The target was a BrnT family toxin from Pseudomonadota.

Target sequence: MDYEFDLSKDESNLDKHGLSLAEAEGFEWEAAVVREDTRKQYAEQRFEATGYIGERLHVMVYCLRPDAVRVISLRKANTREVKRYAET

Starting nanobody (VHH), numbered sequentially along the chain: EVKLVESGGGLVQPGGSLRLSCAASGFPFELYTMGWYRQTPGKQRDLVADIRNRASINYGDSVKGRFTISRDNTKNTVYLQMNSLKPEDTAVYYCAAKPLGGSEYEYWGQGTQVTVSS

Predicted structure:
């Protein structure tokens, strides 16, 4: 599975969350909880996945491409999200 | 280009078994829910089984206990093992895919005929 992202989004994500979007390559999809992000009228479908990168739970927002995942943002999960993941 | 190619259909006697396969390409397979649907002439497609990540599986009531869905993410393939087949299982079986977290199936195969008859 290939990952892609805009450099401007990567810079923004580093500023906001201290993470490069390139770290999405370590995301573990087998155990992830995924929902469609319908909170806004996006130009294309967005999805929110909660899953592990290494030992830490992360939240990724992404779009799908024919042969890739387009990563929009990546951050560590907060306490509420960790609890919600454990109950799912 | 997305392709879903079903195989393994055929004619079988009641009580027999068949294994269907669906080879997928053109999308990130492990980020999709994969499903099997079946249709008889003049009727809507019915869910047979679907499988997503986290080993989450659903079965239609009429096939529960007789059919087993599985997937192999390394081969981009989803399977349907059909045991104890009955005449009412006769239908065209379709492979289908929708994104994890999505509500609408985006891709459908052309179907494979399963006929259960003496």
């Amino acid at each position: 599975m290939d990952y892609e992202f805009d450099l401007s989004k990567d810079e923004s994500n580093l500023d906001k969350h201290g993470l490069s979007l390139a770290e999405a390559e370590g995301f573990e999809w087998e155990a992830a909880v995924v929902r469609e992000d319908t909170r806004k009228q996006y130009a294309e479908q967005r999805f929110e996945a909660t899953g592990y990168i290494g030992e830490r739970l992360h939240v990724m927002v992404y779009c799908l491409r024919p042969d890739a995942v387009r990563v929009i943002s990546l951050r560590k999960a907060n306490t509420r999200e960790v609890k919600r993941y454990a109950e799912t | 280009e997305v392709k879903l190619v079903e195989s393994g259909g055929g004619l079988v006697q009641p009580g027999g078994s068949l294994r269907l396969s669906c080879a997928a390409s053109g999308f990130p397979f492990e980020l999709y829910t994969m499903g099997w649907y079946r249709q008889t002439p003049g009727k809507q497609r019915d869910l047979v089984a679907d499988i997503r990540n986290r080993a989450s599986i659903n079965y239609g009531d009429s096939v529960k206990g007789r059919f087993t869905i599985s997937r192999d993410n390394t081969k981009n393939t989803v399977y349907l093992q059909m045991n104890s087949l009955k005449p009412e299982d006769t239908a065209v079986y379709y492979c289908a895919a929708k994104p994890l977290g999505g509500s609408e199936y985006e891709y459908w195969g052309q179907g494979t005929q399963v006929t259960v008859s003496s």

However plausible they look, all structures and binding effects here were computed, not measured.

## Trial 1: position 102

In a word, the prediction for changing binder glycine 102 to methionine was "better." Gly102, in CDR3, had only grazed target Glu36 and Phe47, whereas the methionine packed against both, which probably helped in this design. Elsewhere, binder Arg52 took over from Asn53 in hydrogen bonding to the backbone of target Trp29 and Ala32. Binder Leu31 reached target Val69, and binder Arg54 lost a backbone bond to target Glu30. The edit was kept.

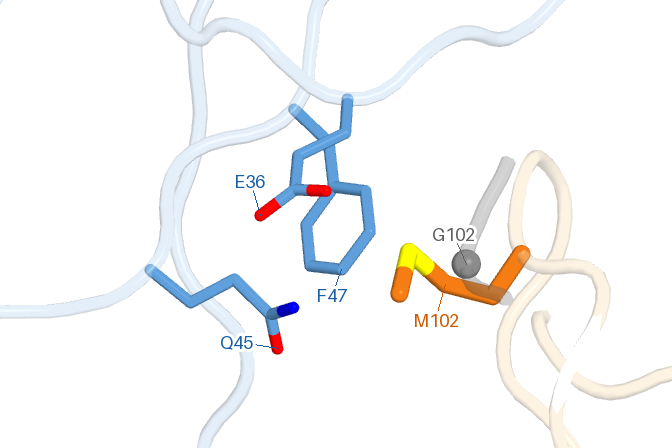
Glycine 102 to methionine, with the old side chain gray, the new one orange, and target Glu36, Gln45 and Phe47 blue. Here and below, any dashes link polar atoms that lie close in one sampled model; the text follows the consensus of the predictions, so the two can differ.

## Trial 2: positions 52, 53 and 102

Predicted affinity for binder arginine 52 to glutamine, asparagine 53 to arginine and methionine 102 to tyrosine: severely compromised. In the running best, the two CDR2 residues had bonded to target backbone at Trp29, Glu30 and Ala32, while binder Met102 lay against target Glu36 and Phe47. The variant could not be placed reliably, no single edit could be blamed, and all were dropped.

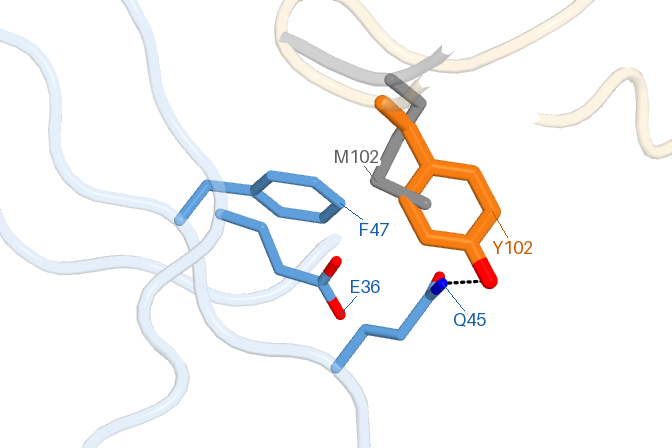
Methionine 102 to tyrosine, with target Glu36, Gln45 and Phe47.

## Trial 3: position 30

Changing binder glutamate 30 to isoleucine was estimated to diminish binding greatly. The CDR1 glutamate had just brushed target Met1, while the isoleucine packed against target Met1 and Trp29. Binder Arg54 gained contact with target Glu30, but binder Arg52 lost its bond to the backbone of target Trp29. These changes did not clearly explain so large a loss. Glutamate stayed.

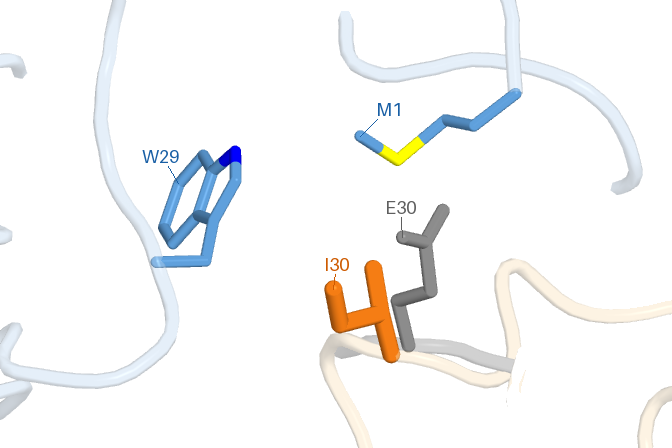
Glutamate 30 to isoleucine, with target Met1 and Trp29.

## Trial 4: position 28

After the edit of proline 28 to glutamate, the binder was expected to show a large loss in affinity relative to the running best. The CDR1 proline had rested on target Met1, and the variant gave no dependable pose. A flexible, charged residue may have sacrificed both loop shape and nonpolar contact. Proline was retained.

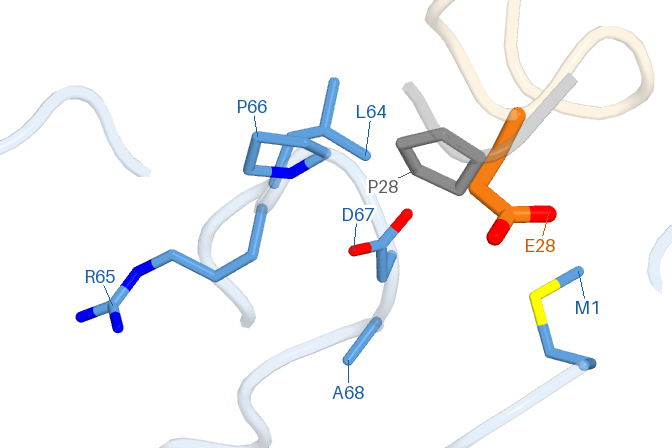
Proline 28 to glutamate, with target Met1 and Leu64 through Ala68.

## Trial 5: position 100

For binder leucine 100 to valine, the one-word prediction was "worse." Both side chains packed against target Val34 from CDR3, so the contacts alone gave no explanation. The shorter, beta-branched valine perhaps fitted less snugly. The edit was dropped.

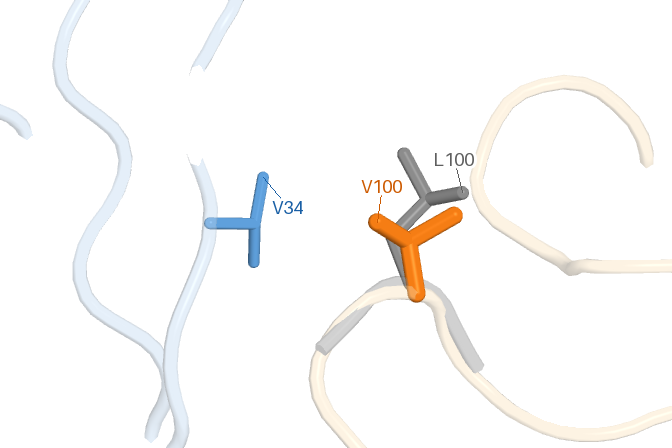
Leucine 100 to valine, with target Val34.

## Trial 6: position 32

Computed affinity for binder tyrosine 32 to phenylalanine: improved. This CDR1 ring lay against target Leu64 before and after, and binder Pro28 now joined it there. Removing the hydroxyl plausibly suited the nonpolar surroundings of that leucine. Phe32 joined Met102 in the running best.

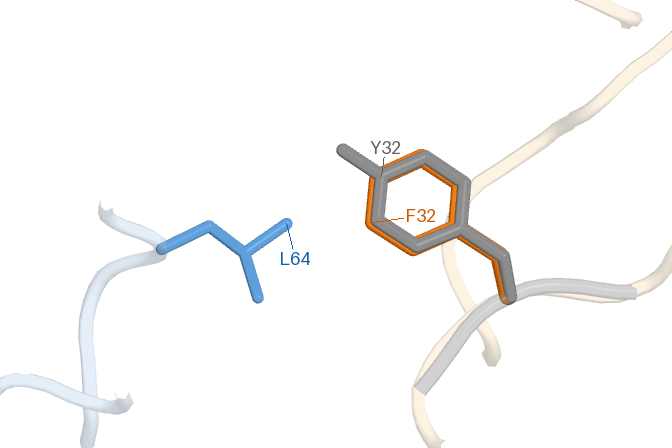
Tyrosine 32 to phenylalanine, with target Leu64.

## Trial 7: position 30

With binder Phe32 in place, glutamate 30 to isoleucine was estimated to diminish binding. Packing against target Met1 and Trp29 again replaced a glancing contact with Met1, but this time binder Pro28 came away from target Leu64. In both backgrounds, accommodating the isoleucine seemed to cost a contact elsewhere. The running best stood.

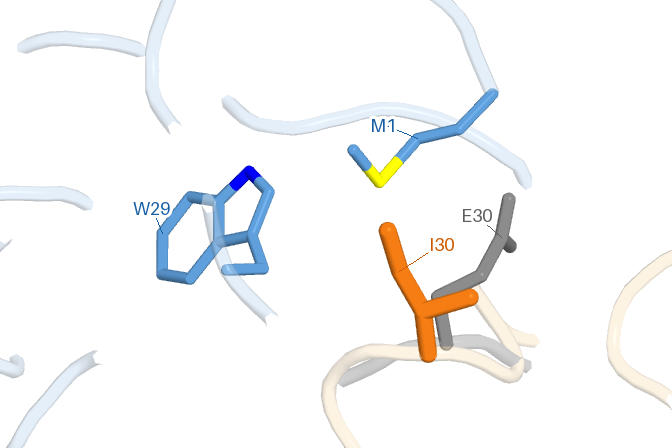
Glutamate 30 to isoleucine, beside target Met1 and Trp29.

## Trial 8: position 56

After serine 56 to asparagine, the binder was predicted to roughly match the running best in affinity. Neither residue made a lasting target contact from this CDR2 position, which probably explained the indifference. Serine stayed.

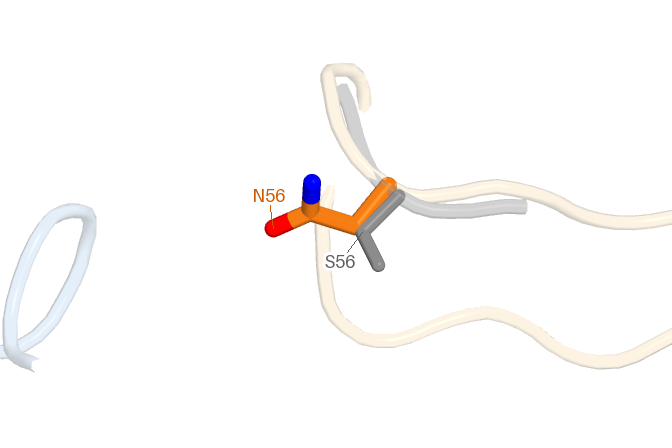
Serine 56 to asparagine, with no target residue near enough to draw.

## Trial 9: positions 29, 30 and 52

Summed up in a word, binder phenylalanine 29 to isoleucine, glutamate 30 to isoleucine and arginine 52 to aspartate were together predicted to be "better." Position 29 in CDR1 had no stable target contact either way. Binder Ile30 packed against target Trp29 and Glu30, where the glutamate had only skimmed target Met1. Binder Asp52 gave up the arginine's bonds to the backbone of target Trp29 and Ala32 and made no steady contact.

Around them, the backbone of binder Gly26 and Phe27 gained hydrogen bonds to target Asp67, and binder Asn53 switched its bond from the backbone of target Glu30 to that of Trp29. Binder Pro28 and Leu31 lost contact with target Leu64 and Tyr62, respectively. The loops may have resettled in a way that accommodated isoleucine, but no edit could be credited alone. All three were carried forward.

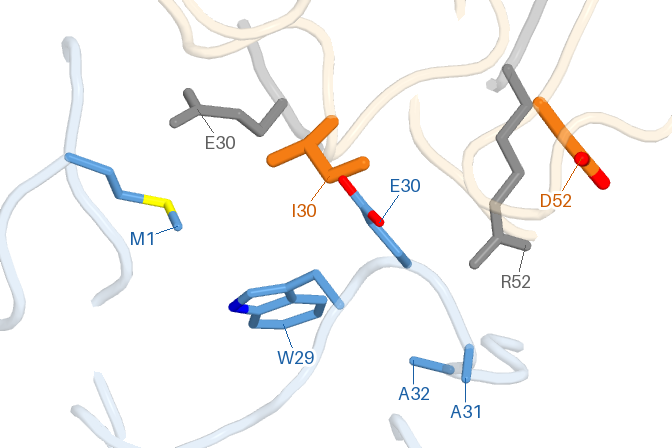
Glutamate 30 to isoleucine and arginine 52 to aspartate, with target Met1 and Trp29 through Ala32.

## Trial 10: position 102

Modelled affinity for binder methionine 102 to leucine: essentially unaltered. Leucine, similarly sized and also nonpolar, packed against target Glu36 and Phe47 just as methionine had. Methionine was retained.

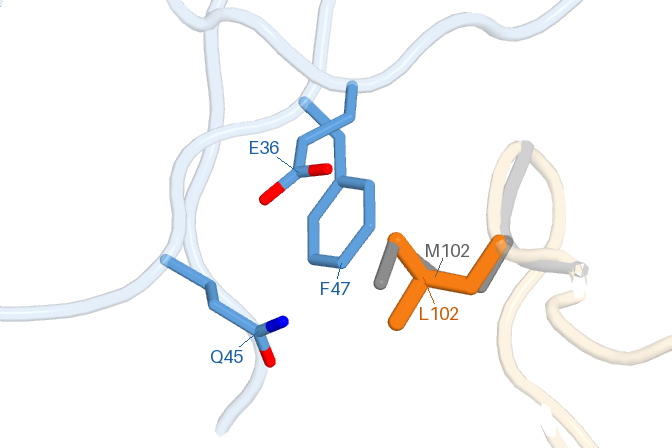
Methionine 102 to leucine, with target Glu36, Gln45 and Phe47.

## Trial 11: positions 54, 56 and 102

Together, binder arginine 54 to isoleucine, serine 56 to asparagine and methionine 102 to leucine were estimated to weaken binding. Arg54 in CDR2 had bonded to the backbone of target Ala31 and packed against Ala31 and Val33; isoleucine kept only the Ala31 packing. Binder position 56 remained out of steady contact, and position 102 kept its partners. Those two edits had each been neutral alone, though the serine edit was tested in an earlier design, so losing arginine was the likeliest cause. None was kept.

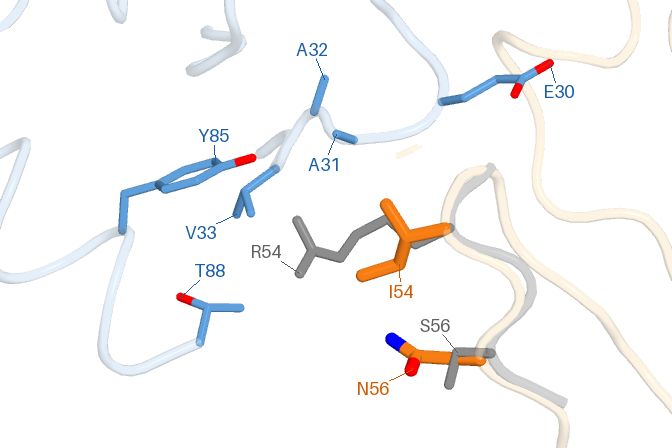
Arginine 54 to isoleucine and serine 56 to asparagine, with target Glu30 through Val33, Tyr85 and Thr88.

## Trial 12: position 101

After glycine 101 to arginine, the binder's expected affinity fell far below that of the running best. The CDR3 glycine had lightly touched target Val34, Arg35 and Glu36. Arginine found no consistent partner and the binder shifted on the target, suggesting too little room for a long side chain against that strand. Glycine stayed.

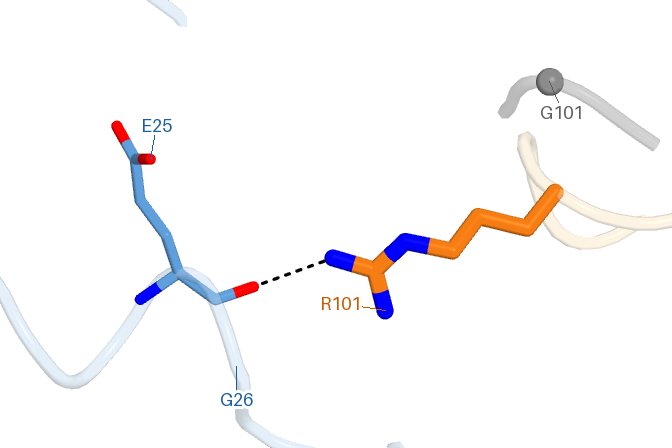
Glycine 101 to arginine, with the old binder laid onto the new pose near target Glu25 and Gly26.

## Trial 13: position 26

The word for binder glycine 26 to glutamate, as predicted, was "neutral." This CDR1 position kept its backbone-to-backbone bond with target Asp67, which needed no side chain. Binder Phe27 traded its bond to Asp67 for packing against target Leu64, Arg65 and Pro66, while binder Arg54 and Asn73 lost bonds to target Ala31 and Glu30, respectively. Gains and losses may have cancelled. The edit was not kept.

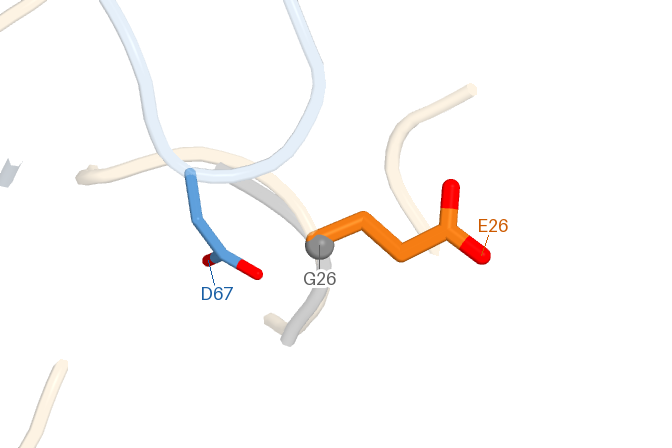
Glycine 26 to glutamate, with target Asp67.

## Trial 14: position 102

Predicted affinity for binder methionine 102 to glycine: about the same. Packing against target Glu36 and Phe47 dwindled to a faint touch on Phe47, and binder Phe27 and Asn73 lost bonds to target Asp67 and Glu30, respectively. The contacts did not explain why this cost so little; methionine's earlier advantage apparently depended on the surrounding design. The running best kept Met102.

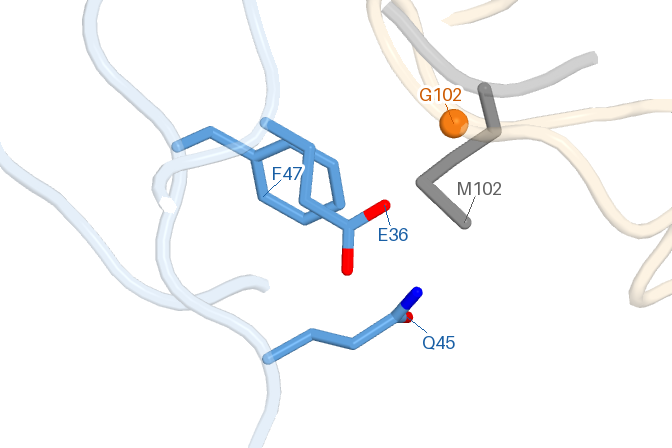
Methionine 102 to glycine, with target Glu36, Gln45 and Phe47.

## Trial 15: positions 27, 28 and 100

Binder phenylalanine 27 to histidine, proline 28 to valine and leucine 100 to phenylalanine were jointly estimated to reduce binding sharply. In CDR1, His27 exchanged the bond to target Asp67 for one to the backbone of target Arg65, and packed against Arg65, Asp67 and Ala68. Binder Val28 kept proline's contact with target Met1 but not Asp67. Binder Phe100 still met target Val34, while binder Leu31 lost target Leu64. A disturbed CDR1 was one possible cause, but the effects could not be separated. All were dropped.

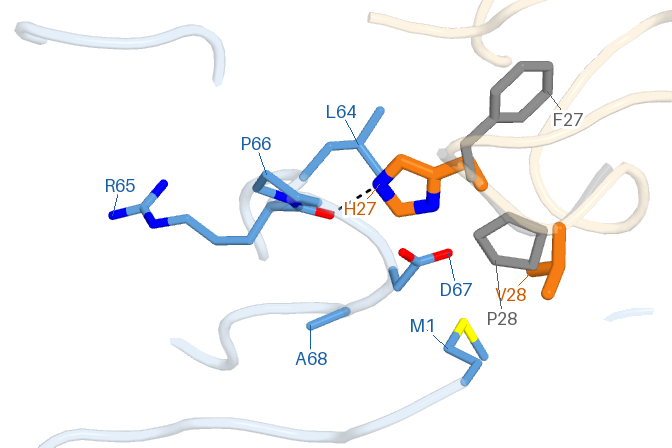
Phenylalanine 27 to histidine and proline 28 to valine, with target Met1 and Leu64 through Ala68.

## Trial 16: position 54

After arginine 54 to tryptophan, the binder was predicted to have far lower affinity than the running best. Arginine had bonded to the backbone of target Ala31 and lain against Ala31 and Val33; the variant had no trustworthy pose. Like isoleucine, tryptophan presumably could not replace a long, flexible side chain with a hydrogen-bonding tip. Arginine stayed.

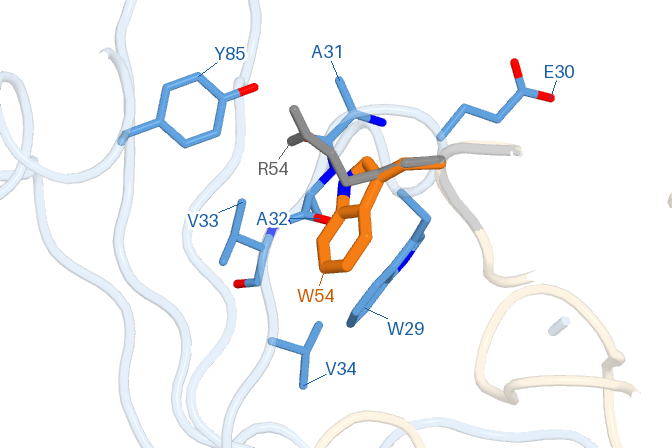
Arginine 54 to tryptophan, with the variant laid onto the earlier design's pose beside target Trp29 through Val34 and Tyr85.

## The overall best

The best design came from trial 9 and carried Ile29, Ile30, Phe32, Asp52 and Met102. It was predicted to bind far better than the start, with a confidently modelled interface.

Final sequence: EVKLVESGGGLVQPGGSLRLSCAASGFPIILFTMGWYRQTPGKQRDLVADIDNRASINYGDSVKGRFTISRDNTKNTVYLQMNSLKPEDTAVYYCAAKPLGMSEYEYWGQGTQVTVSS

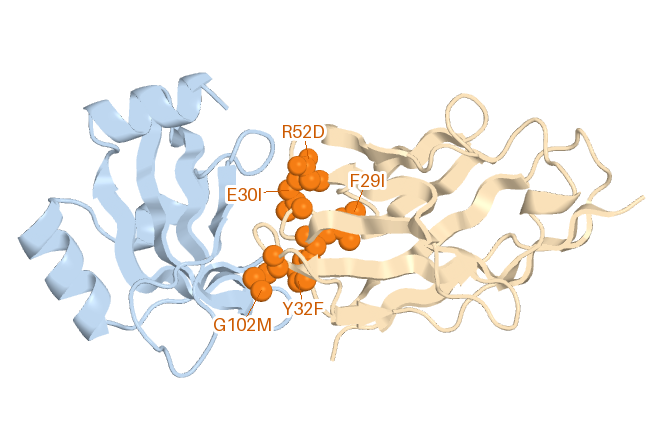
The whole final complex, with the target pale blue, the binder pale orange and side chains that differ from the start as orange spheres.

## What the target wanted

The predictions favored a nonpolar CDR1 face, with binder Pro28, Leu31 and Phe32 against target Met1, Trp29, Leu64 and Val69, and the backbone of binder residues 26 and 27 bonded to target Asp67. Binder Ile30 was favored only in company with Ile29 and Asp52. In CDR2, they favored hydrogen-bond donors, Asn53 and Arg54, facing target backbone at Trp29, Ala31 and Ala32. In CDR3, they favored Leu100 against target Val34 and a compact Gly101, beside the unedited Pro99 on target Phe47 and Leu64. Binder position 102 ultimately accepted methionine, leucine or glycine.

The predictions argued against glutamate at binder position 28, isoleucine alone at 30, tryptophan and probably isoleucine at 54, valine at 100 and arginine at 101.